Designing a minibinder against a halobacterial output domain-containing protein

The target is a halobacterial output domain-containing protein from Haloferacales.

Target sequence: MTENIATTIVETVAANENVEPTDLPPLHYSIDTDALARVVETGATRVEFEYVRYTVVVSNTEITVQ

Starting binder sequence: SNLADLLRGKPVLEIRGVLYVITRENVGRIRRMVEEMIRERGYAIVGLRTELPEDPSEETIRDAIDLVASHLDRVIAQQ

A model of the two together, with the target as the first chain:
Amino acid sequence: MTENIATTIVETVAANENVEPTDLPPLHYSIDTDALARVVETGATRVEFEYVRYTVVVSNTEITVQ
Amino acid sequence: SNLADLLRGKPVLEIRGVLYVITRENVGRIRRMVEEMIRERGYAIVGLRTELPEDPSEETIRDAIDLVASHLDRVIAQQ
């Protein structure tokens, strides 16, 4: 689940938008994806950020969009 | 509230009940305030919120500061 957080986020949002992942803006325009992965791996309990029109919520056990 | 609506889409940070609009001139000061807040518990700004566990490690704190620094750079670049 956590091996590629960026891919999971983009695929989840693309599914909600009913588009292909390549139709979305690059995730790294919204957040530093390497820094996100590190902080979650080293102990952050929850990170929320805006991507497209969704609030993306990342924890060490799941990724959801709201 | 009308204040939240007025600030919608603007890069703001709430510190102890006070809202700061993040600008190129004040981003360095805001970064320092956020670094101090991260050591206490975490923080929220428009477009990014990070929650840390109780008594986070120095590695976690450093990584949280790095994420905020990157995010502030992106917010400023979008202005």

Every structure and binding effect described here comes from prediction rather than measurement.

What does H71->F do in the binder's helix? It leaves predicted binding about the same, so the starting design remains the parent, the best design so far. Histidine only grazes target S30, and phenylalanine does likewise. Elsewhere, binder L67 gains contact with target L36, while binder S70 loses its hydrogen bond to target D32.

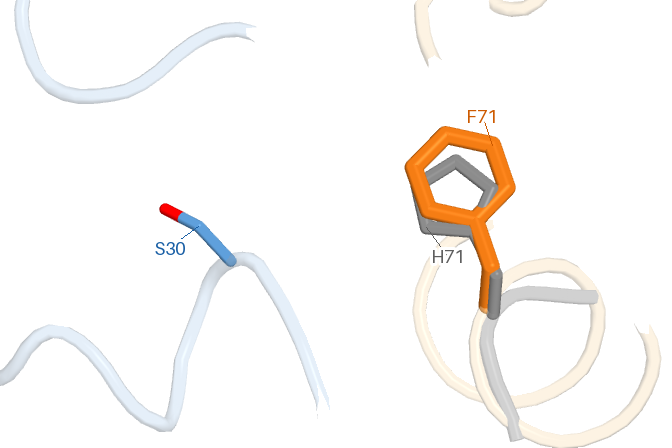
H71->F is shown beside target S30, with the old side chain in gray, the new one in orange and the target in blue. In every panel, a dashed line is a polar contact in that particular model; only those that persist from model to model count as bonds in the text.

How does L48->E fare in the loop just before the binder's strand? It is predicted to weaken binding. Leucine lies lightly against target I31, V47, E48 and F49, whereas the variant cannot be placed reliably on the target. A charged carboxylate probably suits this largely hydrophobic, partly acidic patch poorly.

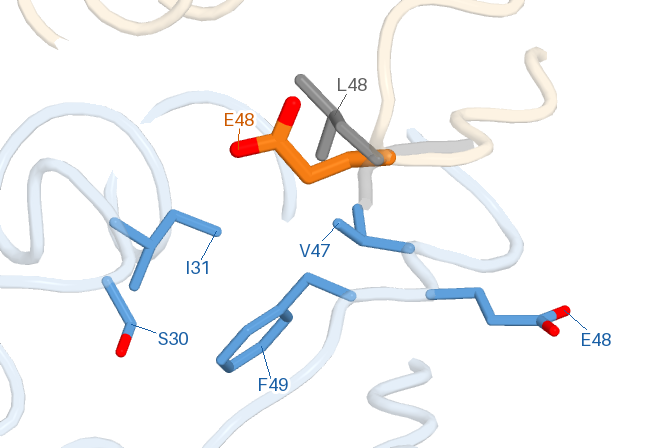
L48->E is shown with target S30, I31, V47, E48 and F49.

What about T50->D, within the strand? This variant is far inferior by the score. The parent's threonine brushes target A44, R46 and V47, and with aspartate the binding arrangement becomes uncertain. Although target R46 is nearby, aspartate is a poor strand former and lacks threonine's methyl group, either of which might matter more than the charge attraction.

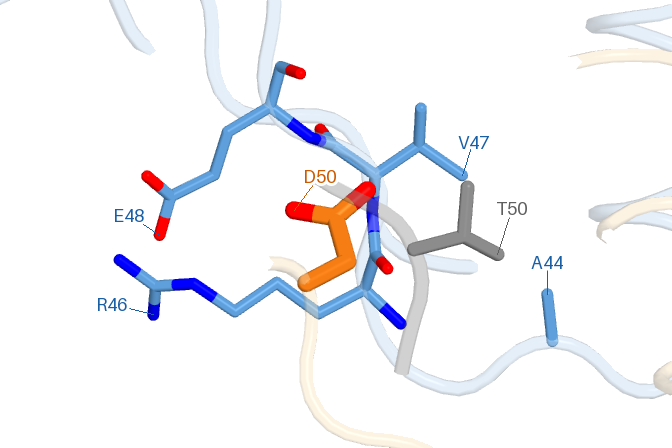
T50->D, with the variant laid onto the parent's pose, is shown near target A44, R46, V47 and E48.

What happens with L48->A? Predicted binding weakens, and no dependable complex emerges. Alanine adds no charge, so repulsion cannot account for both results at this position. Leucine's hydrophobic bulk probably matters, either against target I31, V47 and F49 or within the binder's own fold.

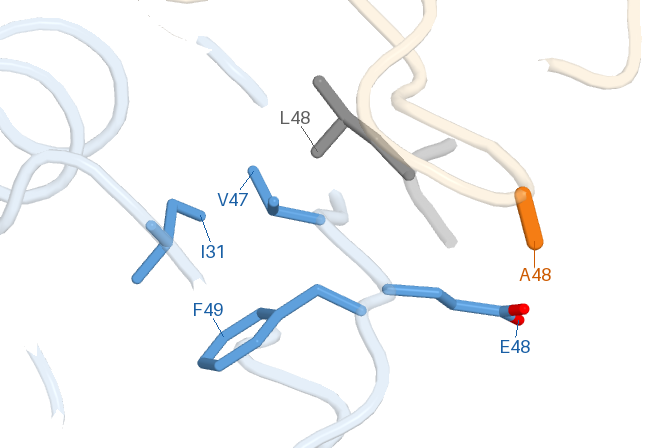
L48->A is shown with target I31, V47, E48 and F49.

How does the design respond to L52->R, just after the strand? The swap is predicted to weaken binding greatly. Leucine rests against target A44, while the arginine variant has no well-defined position on the target. A long, charged side chain is presumably a poor partner for alanine's small nonpolar surface.

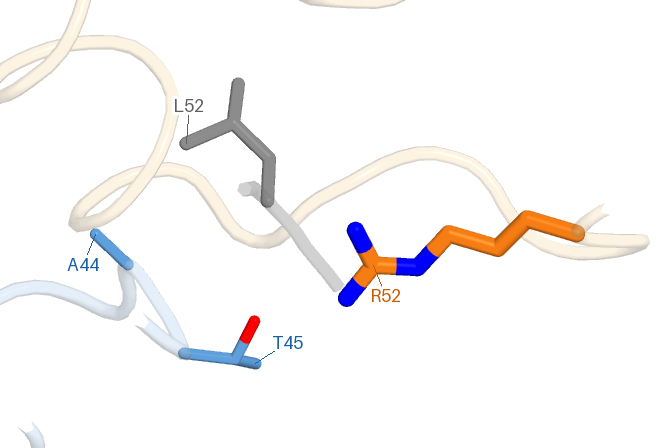
L52->R, with the variant laid onto the parent's pose, is shown near target A44 and T45.

What comes of V21->A in a binder loop? It is predicted to strengthen binding, and the variant becomes the parent. Neither valine nor alanine makes a lasting contact with the target. Binder L67 gains contact with target L36, but that also happened with H71->F without benefit, so the contacts do not explain the gain.

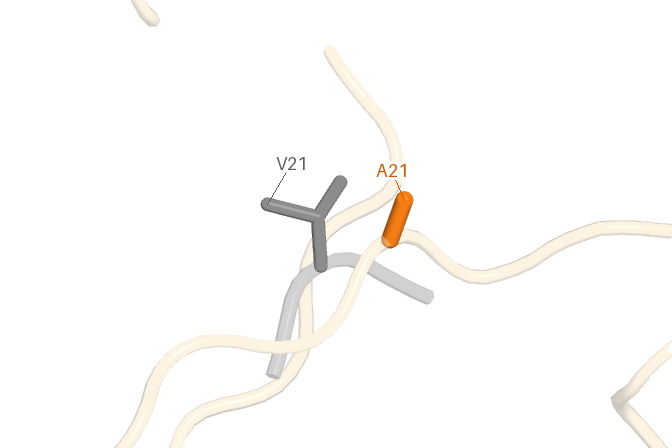
V21->A is shown with no target residue close enough to draw.

What does T50->Y do to this new parent? Predicted binding weakens sharply. Threonine's light contacts with target A44, R46 and V47 give way to a complex that cannot be modelled with confidence. The large aromatic ring may be more than the space beside the paired strands can hold.

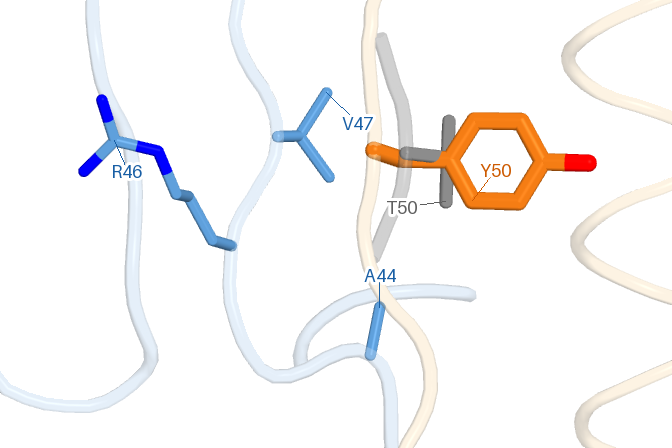
T50->Y is shown with target A44, R46 and V47.

How do E51->D, L52->F, E59->P and R74->W fare together? The combination is far inferior by the score, and its placement is uncertain. In the parent, binder E51 forms backbone hydrogen bonds with target T45 and R46, L52 meets target A44, and E59 lies against target T42. Binder R74 contacts target I31 and D32 and hydrogen bonds to the backbone of target H28. Proline could disturb the helix and aspartate the strand, but no single swap can be blamed.

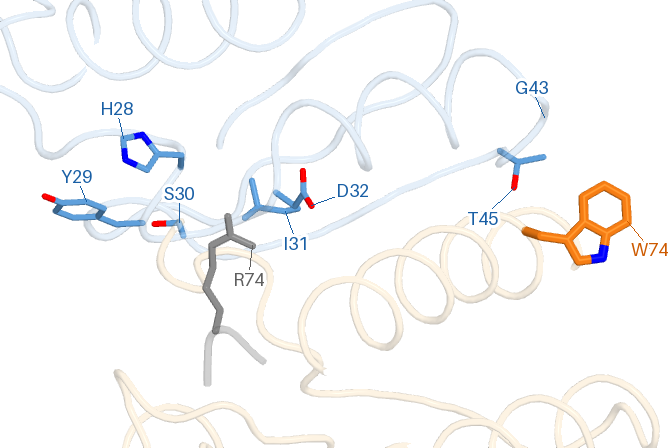
R74->W, with the variant laid onto the parent's pose, is shown with target residues including H28, Y29, I31 and D32.

What is the effect of A64->L in the helix? It is predicted to weaken binding by a large margin. Alanine just reaches target V39, and the leucine variant finds no reliable fit. A slight contact need not mean spare room: the larger side chain may crowd the target's helix or the binder's own core.

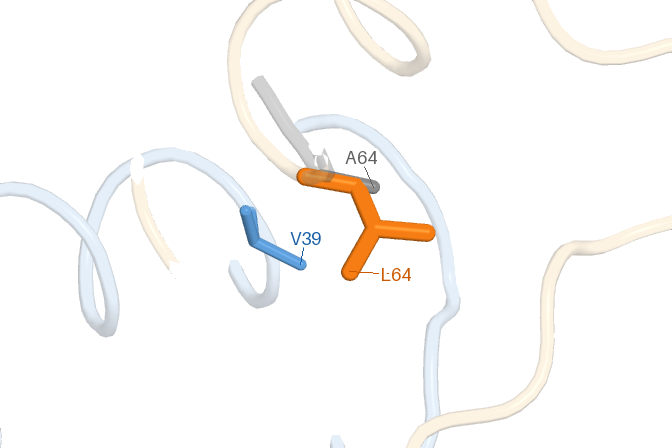
A64->L is shown beside target V39.

What follows from G47->R, in the loop leading into the strand? The variant is superior by the score and takes over as the parent. Glycine only skims target E48, F49 and E50, whereas arginine lies against E50, plausibly helped by their opposite charges. Binder E51 also gains a salt bridge with target R46 and is no longer close to the like charge of target E48, although binder P53 loses contact with target G43.

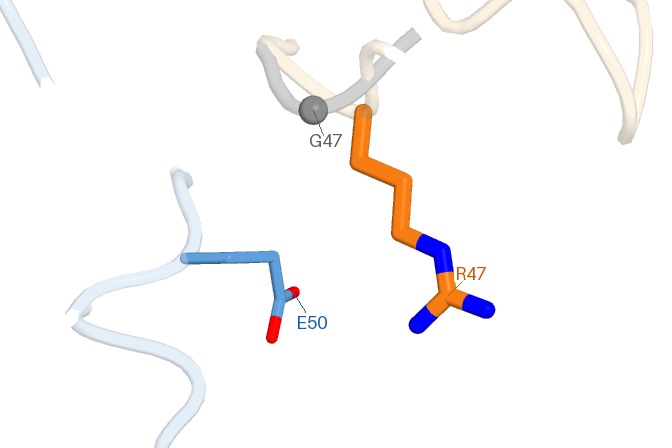
G47->R is shown beside target E50.

How does G28->F, in another binder loop, compare? Predicted binding is essentially unchanged, and the swap is not kept. Neither residue engages the target steadily. The salt bridge between binder E51 and target R46 disappears, which suggests that this bridge alone counts for little.

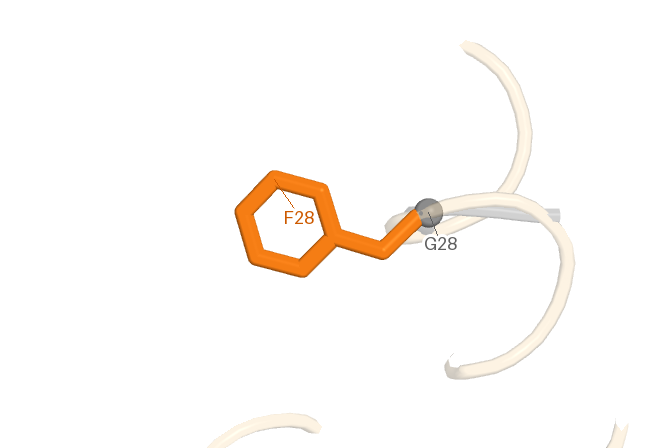
G28->F is shown with no target residue close enough to draw.

What does P53->H bring to the loop after the strand? It is predicted to weaken binding. Proline rests against target T45; histidine keeps that contact, reaches target G43 and forms a backbone hydrogen bond with it. Binder T60 gains a hydrogen bond to target T42, but binder E59 and T60 lose their packing against T42, and binder D63 loses its contact with target V39. Proline's rigidity may help seat the neighbouring helix, and the new hydrogen bonds apparently do not compensate.

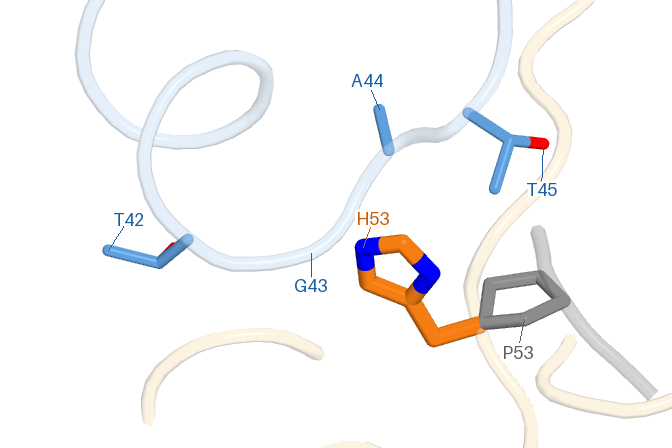
P53->H is shown with target T42, G43, A44 and T45.

Where do R47->N, T50->L, P53->S and L67->V together leave the design? They leave it far inferior by the score. Binder N47 still meets target E50, but without a positive charge, and L50 settles against target V47. Binder V67 keeps contact with target I31 and A35 while trading L36 for V39. Binder S53 exchanges contact with target T45 for a backbone hydrogen bond to G43. As with P53->H, binder E59 and T60 lose their packing against target T42, and the E51 salt bridge to target R46 goes too. Losing proline may again contribute, though the effects cannot be separated.

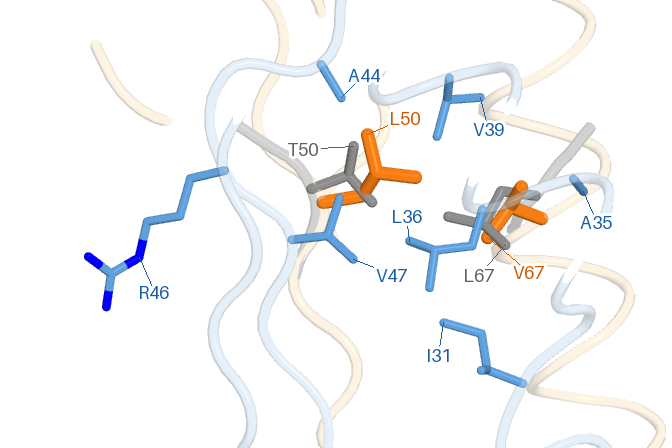
L67->V and T50->L are shown with target residues including I31, A35, L36, V39 and V47.

What does A77->E do near the end of the helix? It makes no appreciable difference to predicted binding, and the parent stays. Neither residue has a steady target partner, so the added charge probably faces solvent. Elsewhere, binder E51 again comes close to the like charge of target E48.

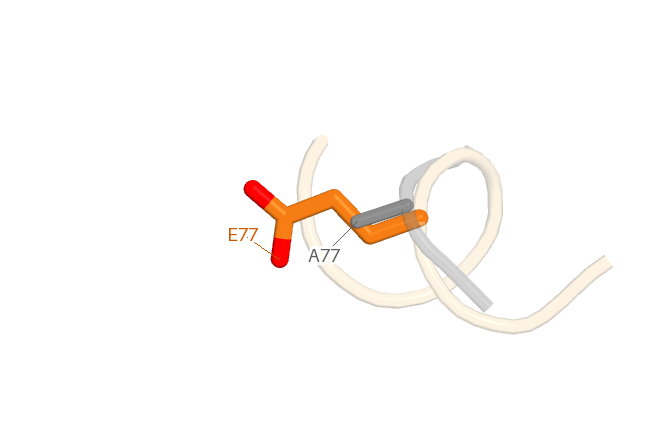
A77->E is shown with no target residue close enough to draw.

What results from combining L48->R, E51->Y, E59->R and R74->Y? The set is predicted to weaken binding severely, with no trustworthy arrangement of the complex. It replaces the leucine near target V47 and F49, the glutamate that pairs with target T45 and R46, and the helix residues that meet target T42 and I31. The earlier results at position 48 make L48->R a suspect, but this variant does not isolate it.

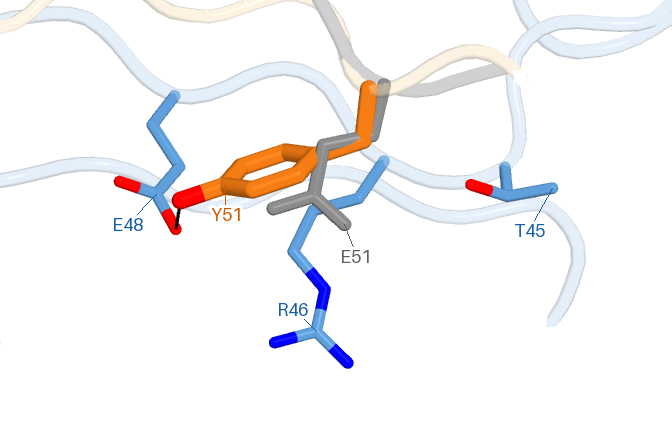
E51->Y is shown with target T45, R46 and E48.

How do P11->I, I45->R, T50->I and A69->E work out together? They are predicted to strengthen binding, and all are carried into the new parent. Binder position 45 previously had no steady target contact, and its arginine now forms a salt bridge with target E50. Binder I50 sits against target V47, which threonine only brushed. Isoleucine branches near the backbone as threonine does, which suits a strand, and it offers more nonpolar surface. Positions 11 and 69 stay clear of the target before and after. R45 and I50 are the likeliest contributors, but neither is tested alone, and L50 also reached V47 in a variant that fared poorly.

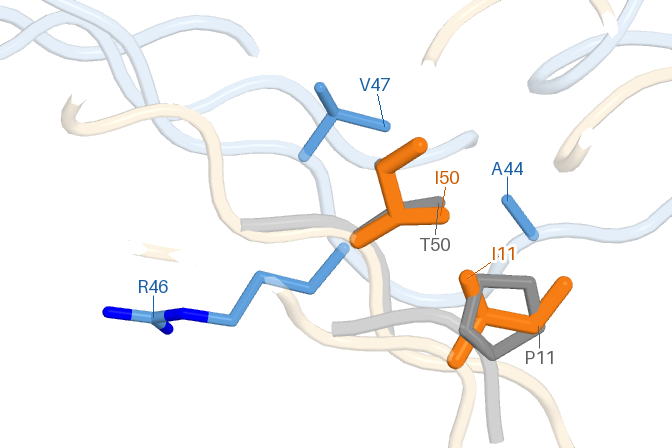
T50->I and P11->I are shown, with target A44, R46 and V47 drawn.

What happens with R74->Q in the helix? The variant is about equal by the score and is not adopted. Arginine hydrogen bonds to the backbone of target H28 and lies against target I31 and D32. Glutamine gives up that packing but hydrogen bonds to the backbone of H28, Y29 and I31. A neutral hydrogen bond donor seems to serve here as well as a charged one.

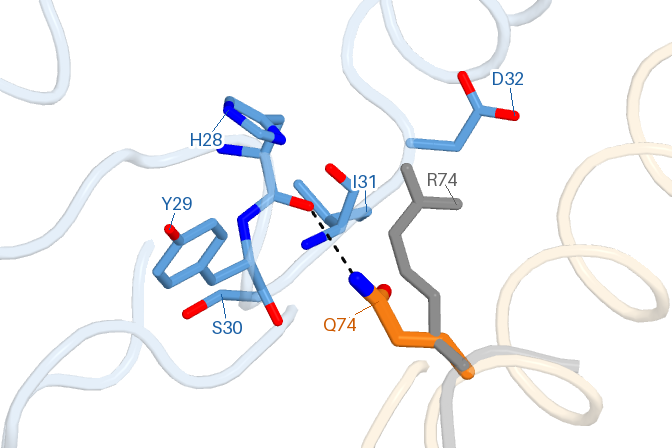
R74->Q is shown with target H28, Y29, S30, I31 and D32.

The best design overall carries P11->I, V21->A, I45->R, G47->R, T50->I and A69->E. It is far superior to the starting design by the score, and its interface is predicted with confidence.

Final binder sequence: SNLADLLRGKIVLEIRGVLYAITRENVGRIRRMVEEMIRERGYARVRLRIELPEDPSEETIRDAIDLVESHLDRVIAQQ

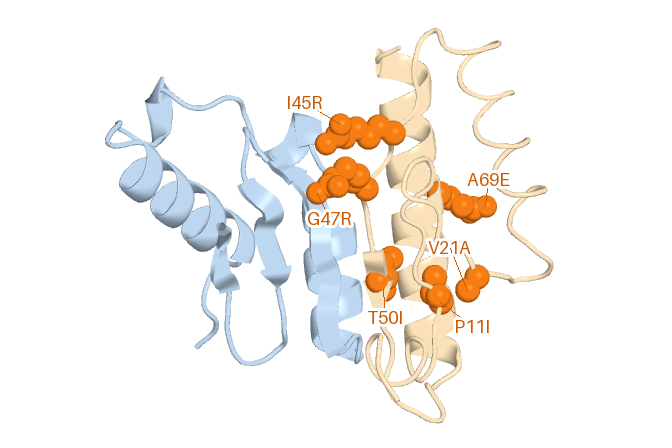
The final complex is shown with the target in pale blue, the binder in pale orange and the side chains that differ from the start as orange spheres.

What does this target want from a binder? The predictions favor a strand that pairs with the target's strand, through backbone hydrogen bonds from binder R49 to target E48 and from binder E51 to target T45 and R46. Leading into that strand, they favor positive charge facing target E50: arginine at 47 helps as a single swap, and arginine at 45 belongs to a favorable group. They also favor leucine at 48, a compact branched residue such as isoleucine at 50 against target V47, leucine at 52 against target A44, and proline at 53 against target T45.

Along the binder's helix, the favored design places E59 and T60 against target T42, an acidic D63 against target R38, and a hydrophobic L67 against target I31, A35 and L36. Binder S70 hydrogen bonds to target D32, while position 74, as arginine or glutamine, and Q78 hydrogen bond to the target's backbone around H28 and Y29. Away from the target, alanine is preferred to valine at 21, for reasons the contacts do not reveal.

The predictions disfavor glutamate or alanine at 48, aspartate or tyrosine at 50, arginine at 52, histidine at 53 and leucine in place of the small alanine at 64. Positions 48, 50 and 64 touch the target only lightly in the starting design yet prove sensitive, so a faint contact is no sign that a residue can be changed freely.